The binder covered a surface of loops and short stretches of strand on an HK97 gp10 family phage protein from Microbacteriaceae, where exposed hydrophobic side chains lay among charged ones. All structures and mutation effects were inferred from computer predictions, not measured.

Target sequence: MATIDDKVNALNFTAQTTKTAEQIAQLLSDAAEIGAAVGGKIAITQAGPGAYRGSVKNFVRVEHAQFTVKLSEAAGGSGHDVRFTVDDYLRTRDTVAFIPVSPWSAPAYKPLRAFAERLQSGL

Starting 91-residue minibinder: SIEKELRELYKREYDKITDPEFKLIFLDMVRSQLDLYDLKKNGDSPGDDRRADKMYEALYSSLDDAEKKYGDDYRDIIEELRRLLEEIRRQ

The two are predicted to dock like this:
């Protein structure tokens, strides 16, 4: 059985795309909306050229995860390499009506998966 | 235990809350305090300590905001949530 750490690590990816930085920025915004619709709030900020930091928070502003999206220009200046990395996430025991059940889970997993799938599919 | 008190507070109060925004605040506060308690009990790394500190900051800030906006109607619930958060912190 895959652990929650295995599941979250499997979300990390790299990809090549012919899209421009502007098109990728729009895709990141779209992916954040899709992930937030699954659960939580996803905020993306640009930390520099081709560097984006994201966060997944609940309604009381507790951060459930941090991730990074980095863009690198391809040699010759056409297109980009894109790297998505989950940097940190909260692990919890799963619950039914606030009664713990096993195994460990992550409240950010489903929002992160939806975000990553939309991003990857749109590149 | 703190865990039992949070569950009993949820069972007693959740269905009575009529304000939809405060209902979401209450739910996430109860869940987040349970998560924090579990992290504190089972965490043992510097990363776990930093995460717990961030959670305390977020939860205290959210309670302060809730008291300003909802204190007239929900003061007893907010005070109980604050007391339980303080109890977690003292562990």
């Amino acid at each position: 059985m895959a652990t929650i750490d295995d599941k979250v690590n499997a979300l990390n990816f790299t990809a090549q795309t012919t899209k421009t930085a502007e098109q990728i920025a729009q895709l990141l915004s779209d992916a954040a909306e899709i992930g937030a619709a699954v659960g939580g709030k996803i905020a993306i900020t640009q930390a520099g050229p081709g560097a984006y930091r994201g966060s997944v928070k609940n309604f009381v502003r507790v951060e459930h995860a941090q991730f990074t999206v980095k863009l690198s220009e391809a040699a010759g200046g056409s297109g980009h390499d894109v790297r998505f990395t989950v940097d940190d996430y909260l692990r919890t025991r799963d619950t039914v009506a606030f009664i713990p059940v096993s195994p460990w889970s992550a409240p950010a997993y489903k929002p992160l998966r939806a975000f990553a799938e939309r991003l990857q599919s749109g590149l | 235990s703190i865990e039992k008190e949070l569950r009993e507070l949820y069972k007693r109060e959740y269905d009575k809350i009529t304000d939809p925004e405060f209902k979401l605040i209450f739910l996430d506060m109860v869940r987040s305090q349970l998560d924090l308690y579990d992290l504190k009990k089972n965490g043992d790394s510097p990363g776990d300590d930093r995460r717990a500190d961030k959670m305390y900051e977020a939860l205290y800030s959210s309670l302060d905001d809730a008291e300003k906006k909802y204190g007239d109607d929900y003061r007893d619930i907010i005070e109980e949530l604050r007391r339980l958060l303080e109890e977690i912190r003292r562990q």

Binder helix 2 ran from target F59 and V60 across L90 to W104. Helix 3 met target V60–V62 and D88–L90, while helix 1 reached target F98.

## Step 1: D35W and N42E

On helix 2, D35 lay against target L90 and T92, and N42 against target W104. Mutating both left predicted binding about the same, and the parent was kept. W35 added target H64, P107 and a hydrogen bond to the D94 backbone, while E42 left W104. Gains and losses may have cancelled.

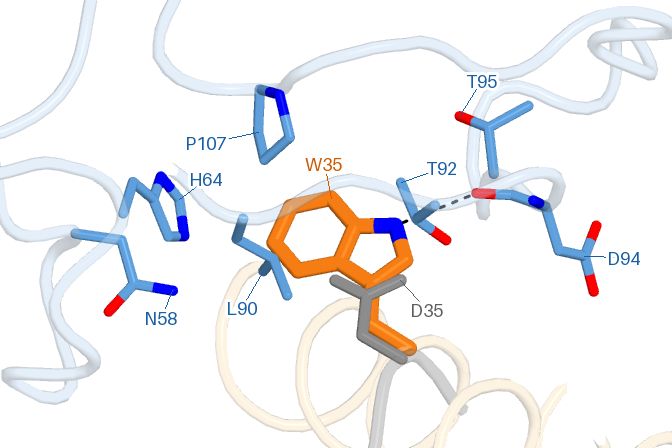
D35W near target H64, L90 and T92, with the old side chain gray, the new one orange and target residues blue. Each close-up shows one of several predicted models, with close polar atoms joined by dashes; the discussion ignores those that don't recur across predictions.

## Step 2: K54F

K54 on helix 3 only grazed target Q66. Phenylalanine came out level in the prediction and was not adopted. The ring found no lasting partner, suggesting that this polar edge offered it little.

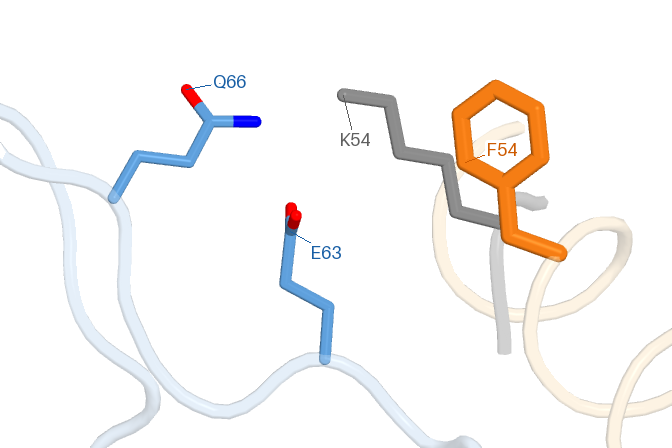
K54F beside target E63 and Q66.

## Step 3: I25A and D38V

On helix 2, I25 touched target F59, while D38 formed a salt bridge with target R93 and touched W104. Predicted binding was stronger, and the double mutant became the parent. A25 still reached F59, V38 kept W104 without the bridge, and binder R51 and K54 paired with target E63. Valine may suit the tryptophan ring better than a carboxylate does, but neither mutation was tested alone.

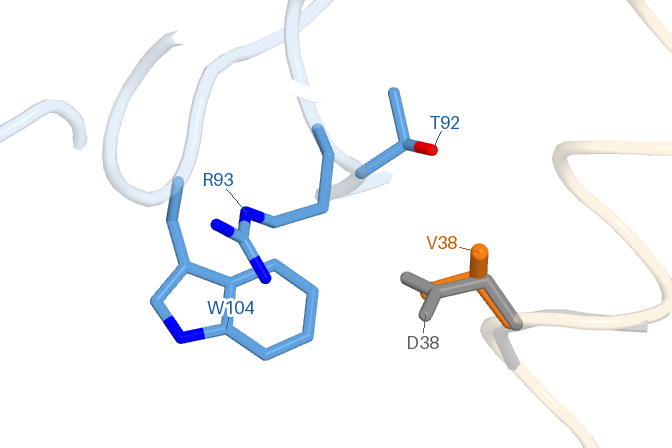
D38V with target T92, R93 and W104.

## Step 4: Y70H

Y70 on helix 3 had no stable contact with the target. Histidine came out ahead in the prediction and was carried forward. It also stayed off the interface, but on helix 1, E3 and R7 gained hydrogen bonds to target T95 as R7 and Y10 left target F98. The contacts did not explain this apparently indirect effect.

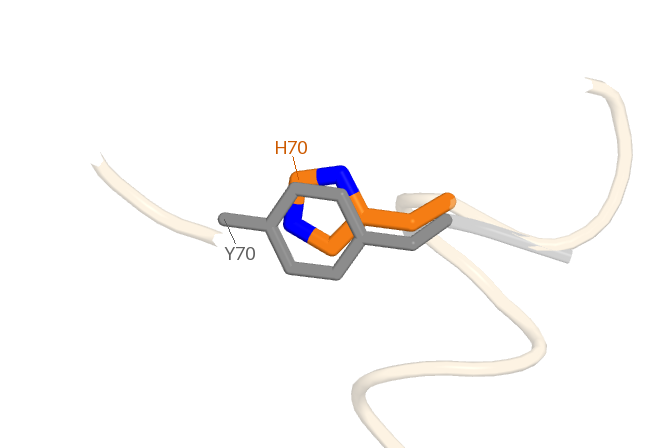
Y70H, with no target residue near enough to show.

## Step 5: Y37L

Y37 on helix 2 rested against target F98. Leucine strengthened predicted binding and was retained. L37 made no persistent target contact, and binder K41 also left F98. The smaller side chain may have suited the helix or neighbouring target loop better, though no new contact accounted for the gain.

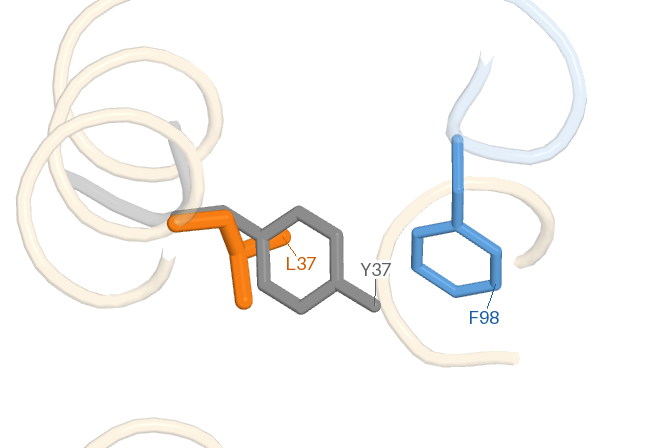
Y37L beside target F98.

## Step 6: K54H

Binder K54 now formed a salt bridge with target E63. With histidine, predicted binding was essentially unchanged, so lysine stayed. The bridge disappeared without replacement, suggesting that it contributed little.

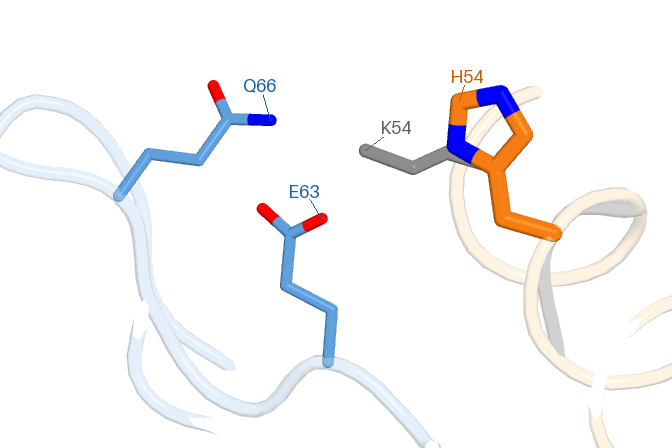
K54H near target E63 and Q66.

## Step 7: R51Y

R51 on helix 3 formed a salt bridge with target D88, hydrogen-bonded to the E63 backbone and lay along Y89 and L90. Tyrosine came out far behind in the prediction and was dropped. It touched D88–L90 and bonded to the Y89 backbone, but lacked the charge and the E63 bond. Packing apparently could not replace these, even with binder R50 now pairing with D88.

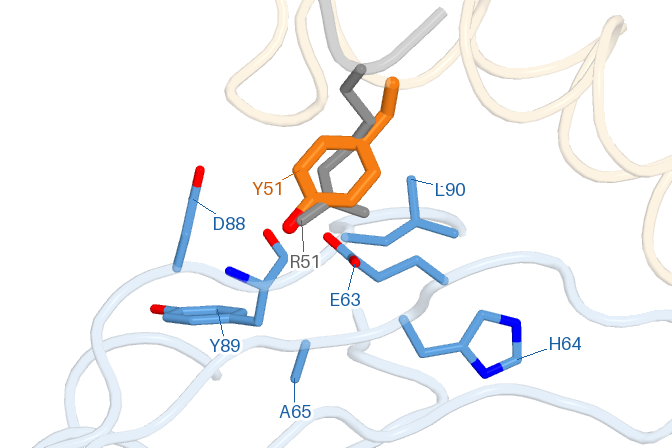
R51Y among target E63, D88, Y89 and L90.

## Step 8: E21R and L59M

E21 on helix 2 contacted target F59, and L59 on helix 3 contacted target V62. Predicted binding was weaker for the pair, and the parent stood. M59 kept V62, but binder R21 and A25 both lost target F59. Poorer coverage of that ring was a possible cause, although binder D28 gained contact with it and the mutations were not separated.

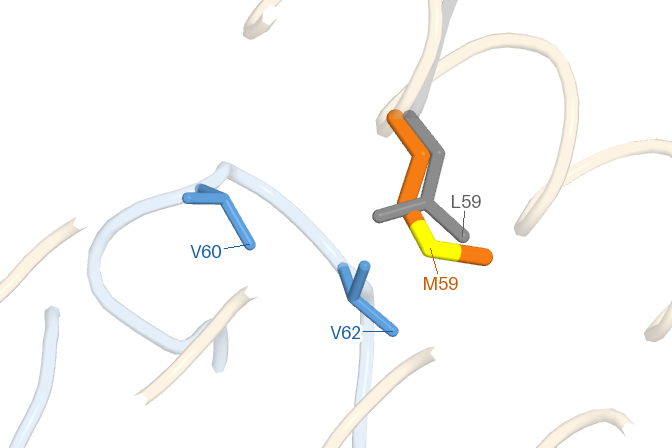
L59M beside target V60 and V62.

## Step 9: E3L

E3 on helix 1 hydrogen-bonded to target T95 and the F98 backbone. Leucine weakened predicted binding and was discarded. Binder L3, R7, Y10 and V30 gathered against F98, while the T95 bonds and the bridge from binder R31 to target D94 vanished. The added packing probably did not repay those polar losses.

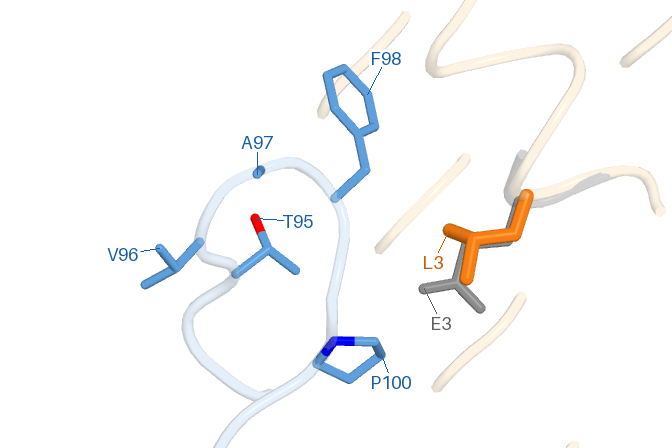
E3L along target T95–F98.

## Step 10: N42F

Binder N42 touched target W104. The phenylalanine variant fell behind in the prediction and was set aside. Its ring kept W104 and added target F98 and P100, so lost contacts did not explain the result. The bulk may have held this loop in a less favorable position.

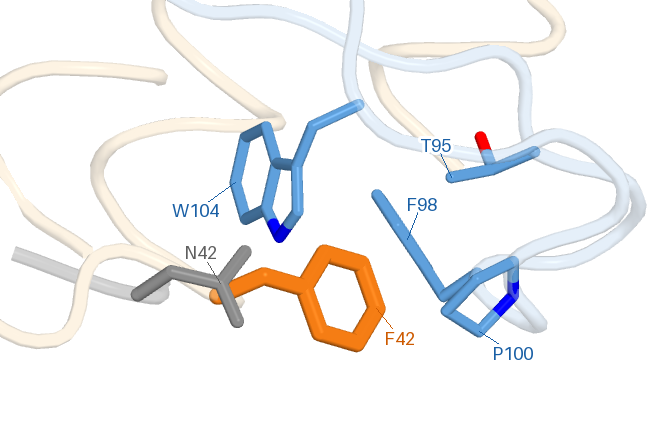
N42F with target F98, P100 and W104.

## Step 11: R31H and R51A

R31 on helix 2 paired with target D94, and R51 on helix 3 with target D88. Predicted binding was far weaker, and both arginines were retained. Neither replacement held a target contact. Losing both salt bridges was the likely cause, though their shares were unresolved.

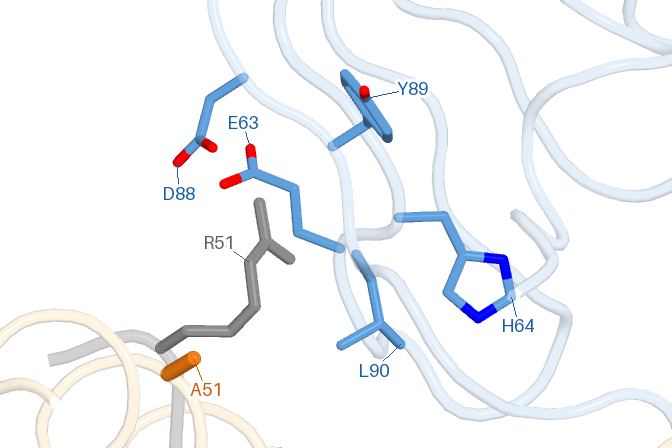
R51A near target E63, D88 and L90.

## Step 12: R51A and A58V

This step combined mutations of binder R51, the partner of target D88, and A58, which sat against target V62 further along helix 3. The variant came out far behind in the prediction and was not kept. A51 only brushed target L90, V58 added target R61, and the binder shifted, plausibly because it had lost an anchor.

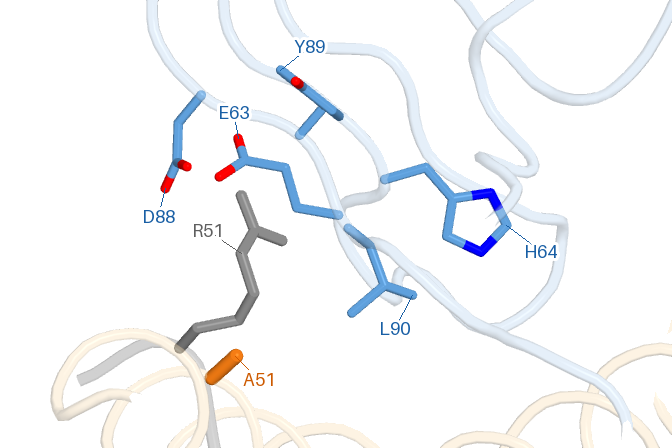
R51A with target D88, Y89 and L90.

## Step 13: D28N

D28 on helix 2 touched target N58 and V60 and hydrogen-bonded to the F59 backbone. Asparagine made little difference to predicted binding, leaving the parent in place. Only the V60 contact survived, so neither the charge nor that bond appeared essential.

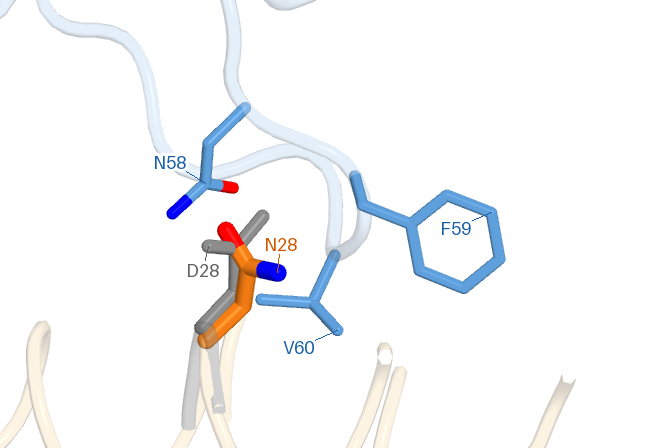
D28N beside target N58, F59 and V60.

## Step 14: A58V

Binder A58, next to target V62, was now mutated alone. Predicted binding was weaker, and alanine stayed. Valine added target R61, but the binder's M55 lost target L90 and its R31 lost target D94, suggesting that the branched side chain disturbed a close fit. The larger drop in step 12 therefore implicated R51A as well.

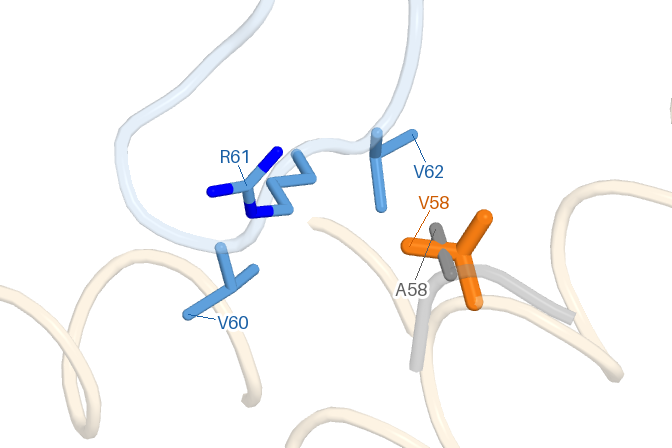
A58V against target V60, R61 and V62.

## Step 15: R7H and S62Y

R7 on helix 1 hydrogen-bonded to the target's T95 backbone, and S62 on helix 3 to its V60 backbone and R61. The pair finished about even in the prediction and was not carried forward. H7 scarcely reached T95, while Y62 lay against V60 and R61 without hydrogen bonds. New packing may have offset the lost bonds.

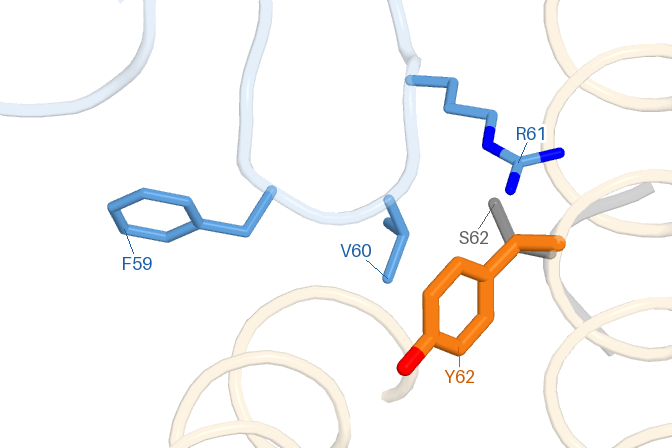
S62Y near target F59, V60 and R61.

## Step 16: D35R

Binder D35 touched target L90 and hydrogen-bonded to T92. Arginine came out behind in the prediction and was rejected. It touched target T92 and P107 but lost L90 and the hydrogen bond, and the binder's bonds to target D94 and T95 also broke. Since tryptophan had been tolerated alongside N42E in an earlier parent, positive charge seemed a likelier cause than size.

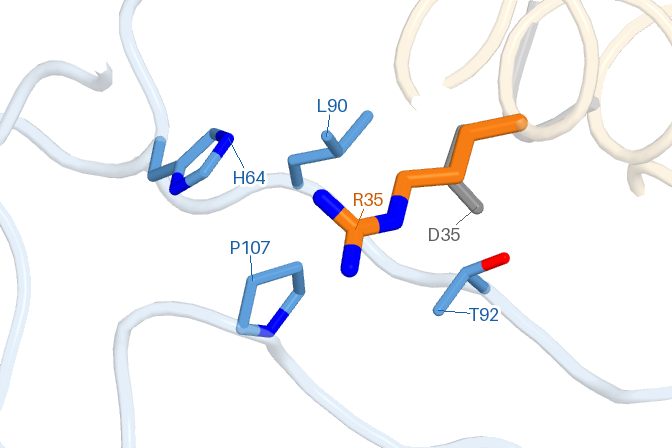
D35R among target H64, L90, T92 and P107.

## The final design and the target's preferences

The best design came from step 5 and carried I25A, Y37L, D38V and Y70H. Its predicted binding was far stronger than that of the start, and its interface was modelled with confidence.

Final sequence: SIEKELRELYKREYDKITDPEFKLAFLDMVRSQLDLLVLKKNGDSPGDDRRADKMYEALYSSLDDAEKKHGDDYRDIIEELRRLLEEIRRQ

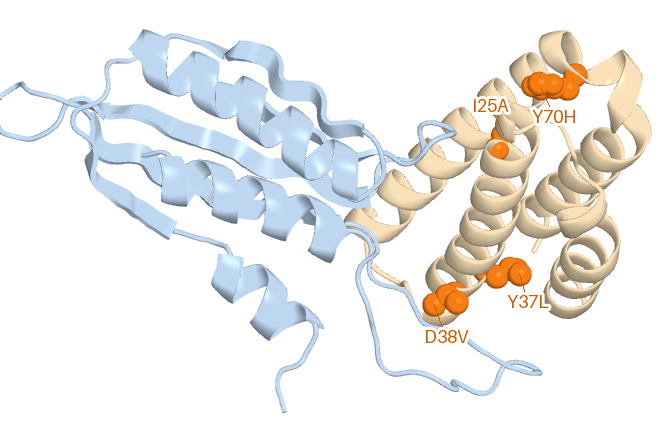
The final complex, with the target pale blue, the binder pale orange and mutated side chains as orange spheres.

The predictions most clearly favored arginine at binder position 51, facing target D88 and the E63 backbone: every variant lacking it fell far behind. They also favored glutamate at 3 for target T95, a small alanine at 58 against target V62, and probably arginine at 31, whose bridge to target D94 was absent from several variants predicted to be weaker. Binder L24, A25, M29, V38, M55 and L59 supplied nonpolar cover for target F59, V60, V62, L90 and W104, although none was tested alone.

Binder positions 28 and 54 tolerated the substitutions tried. The predictions argued against arginine at 35 and against adding hydrophobic side chains around target F98, where leucine at 3 and phenylalanine at 42 came out behind, while trimming tyrosine 37 to leucine came out ahead.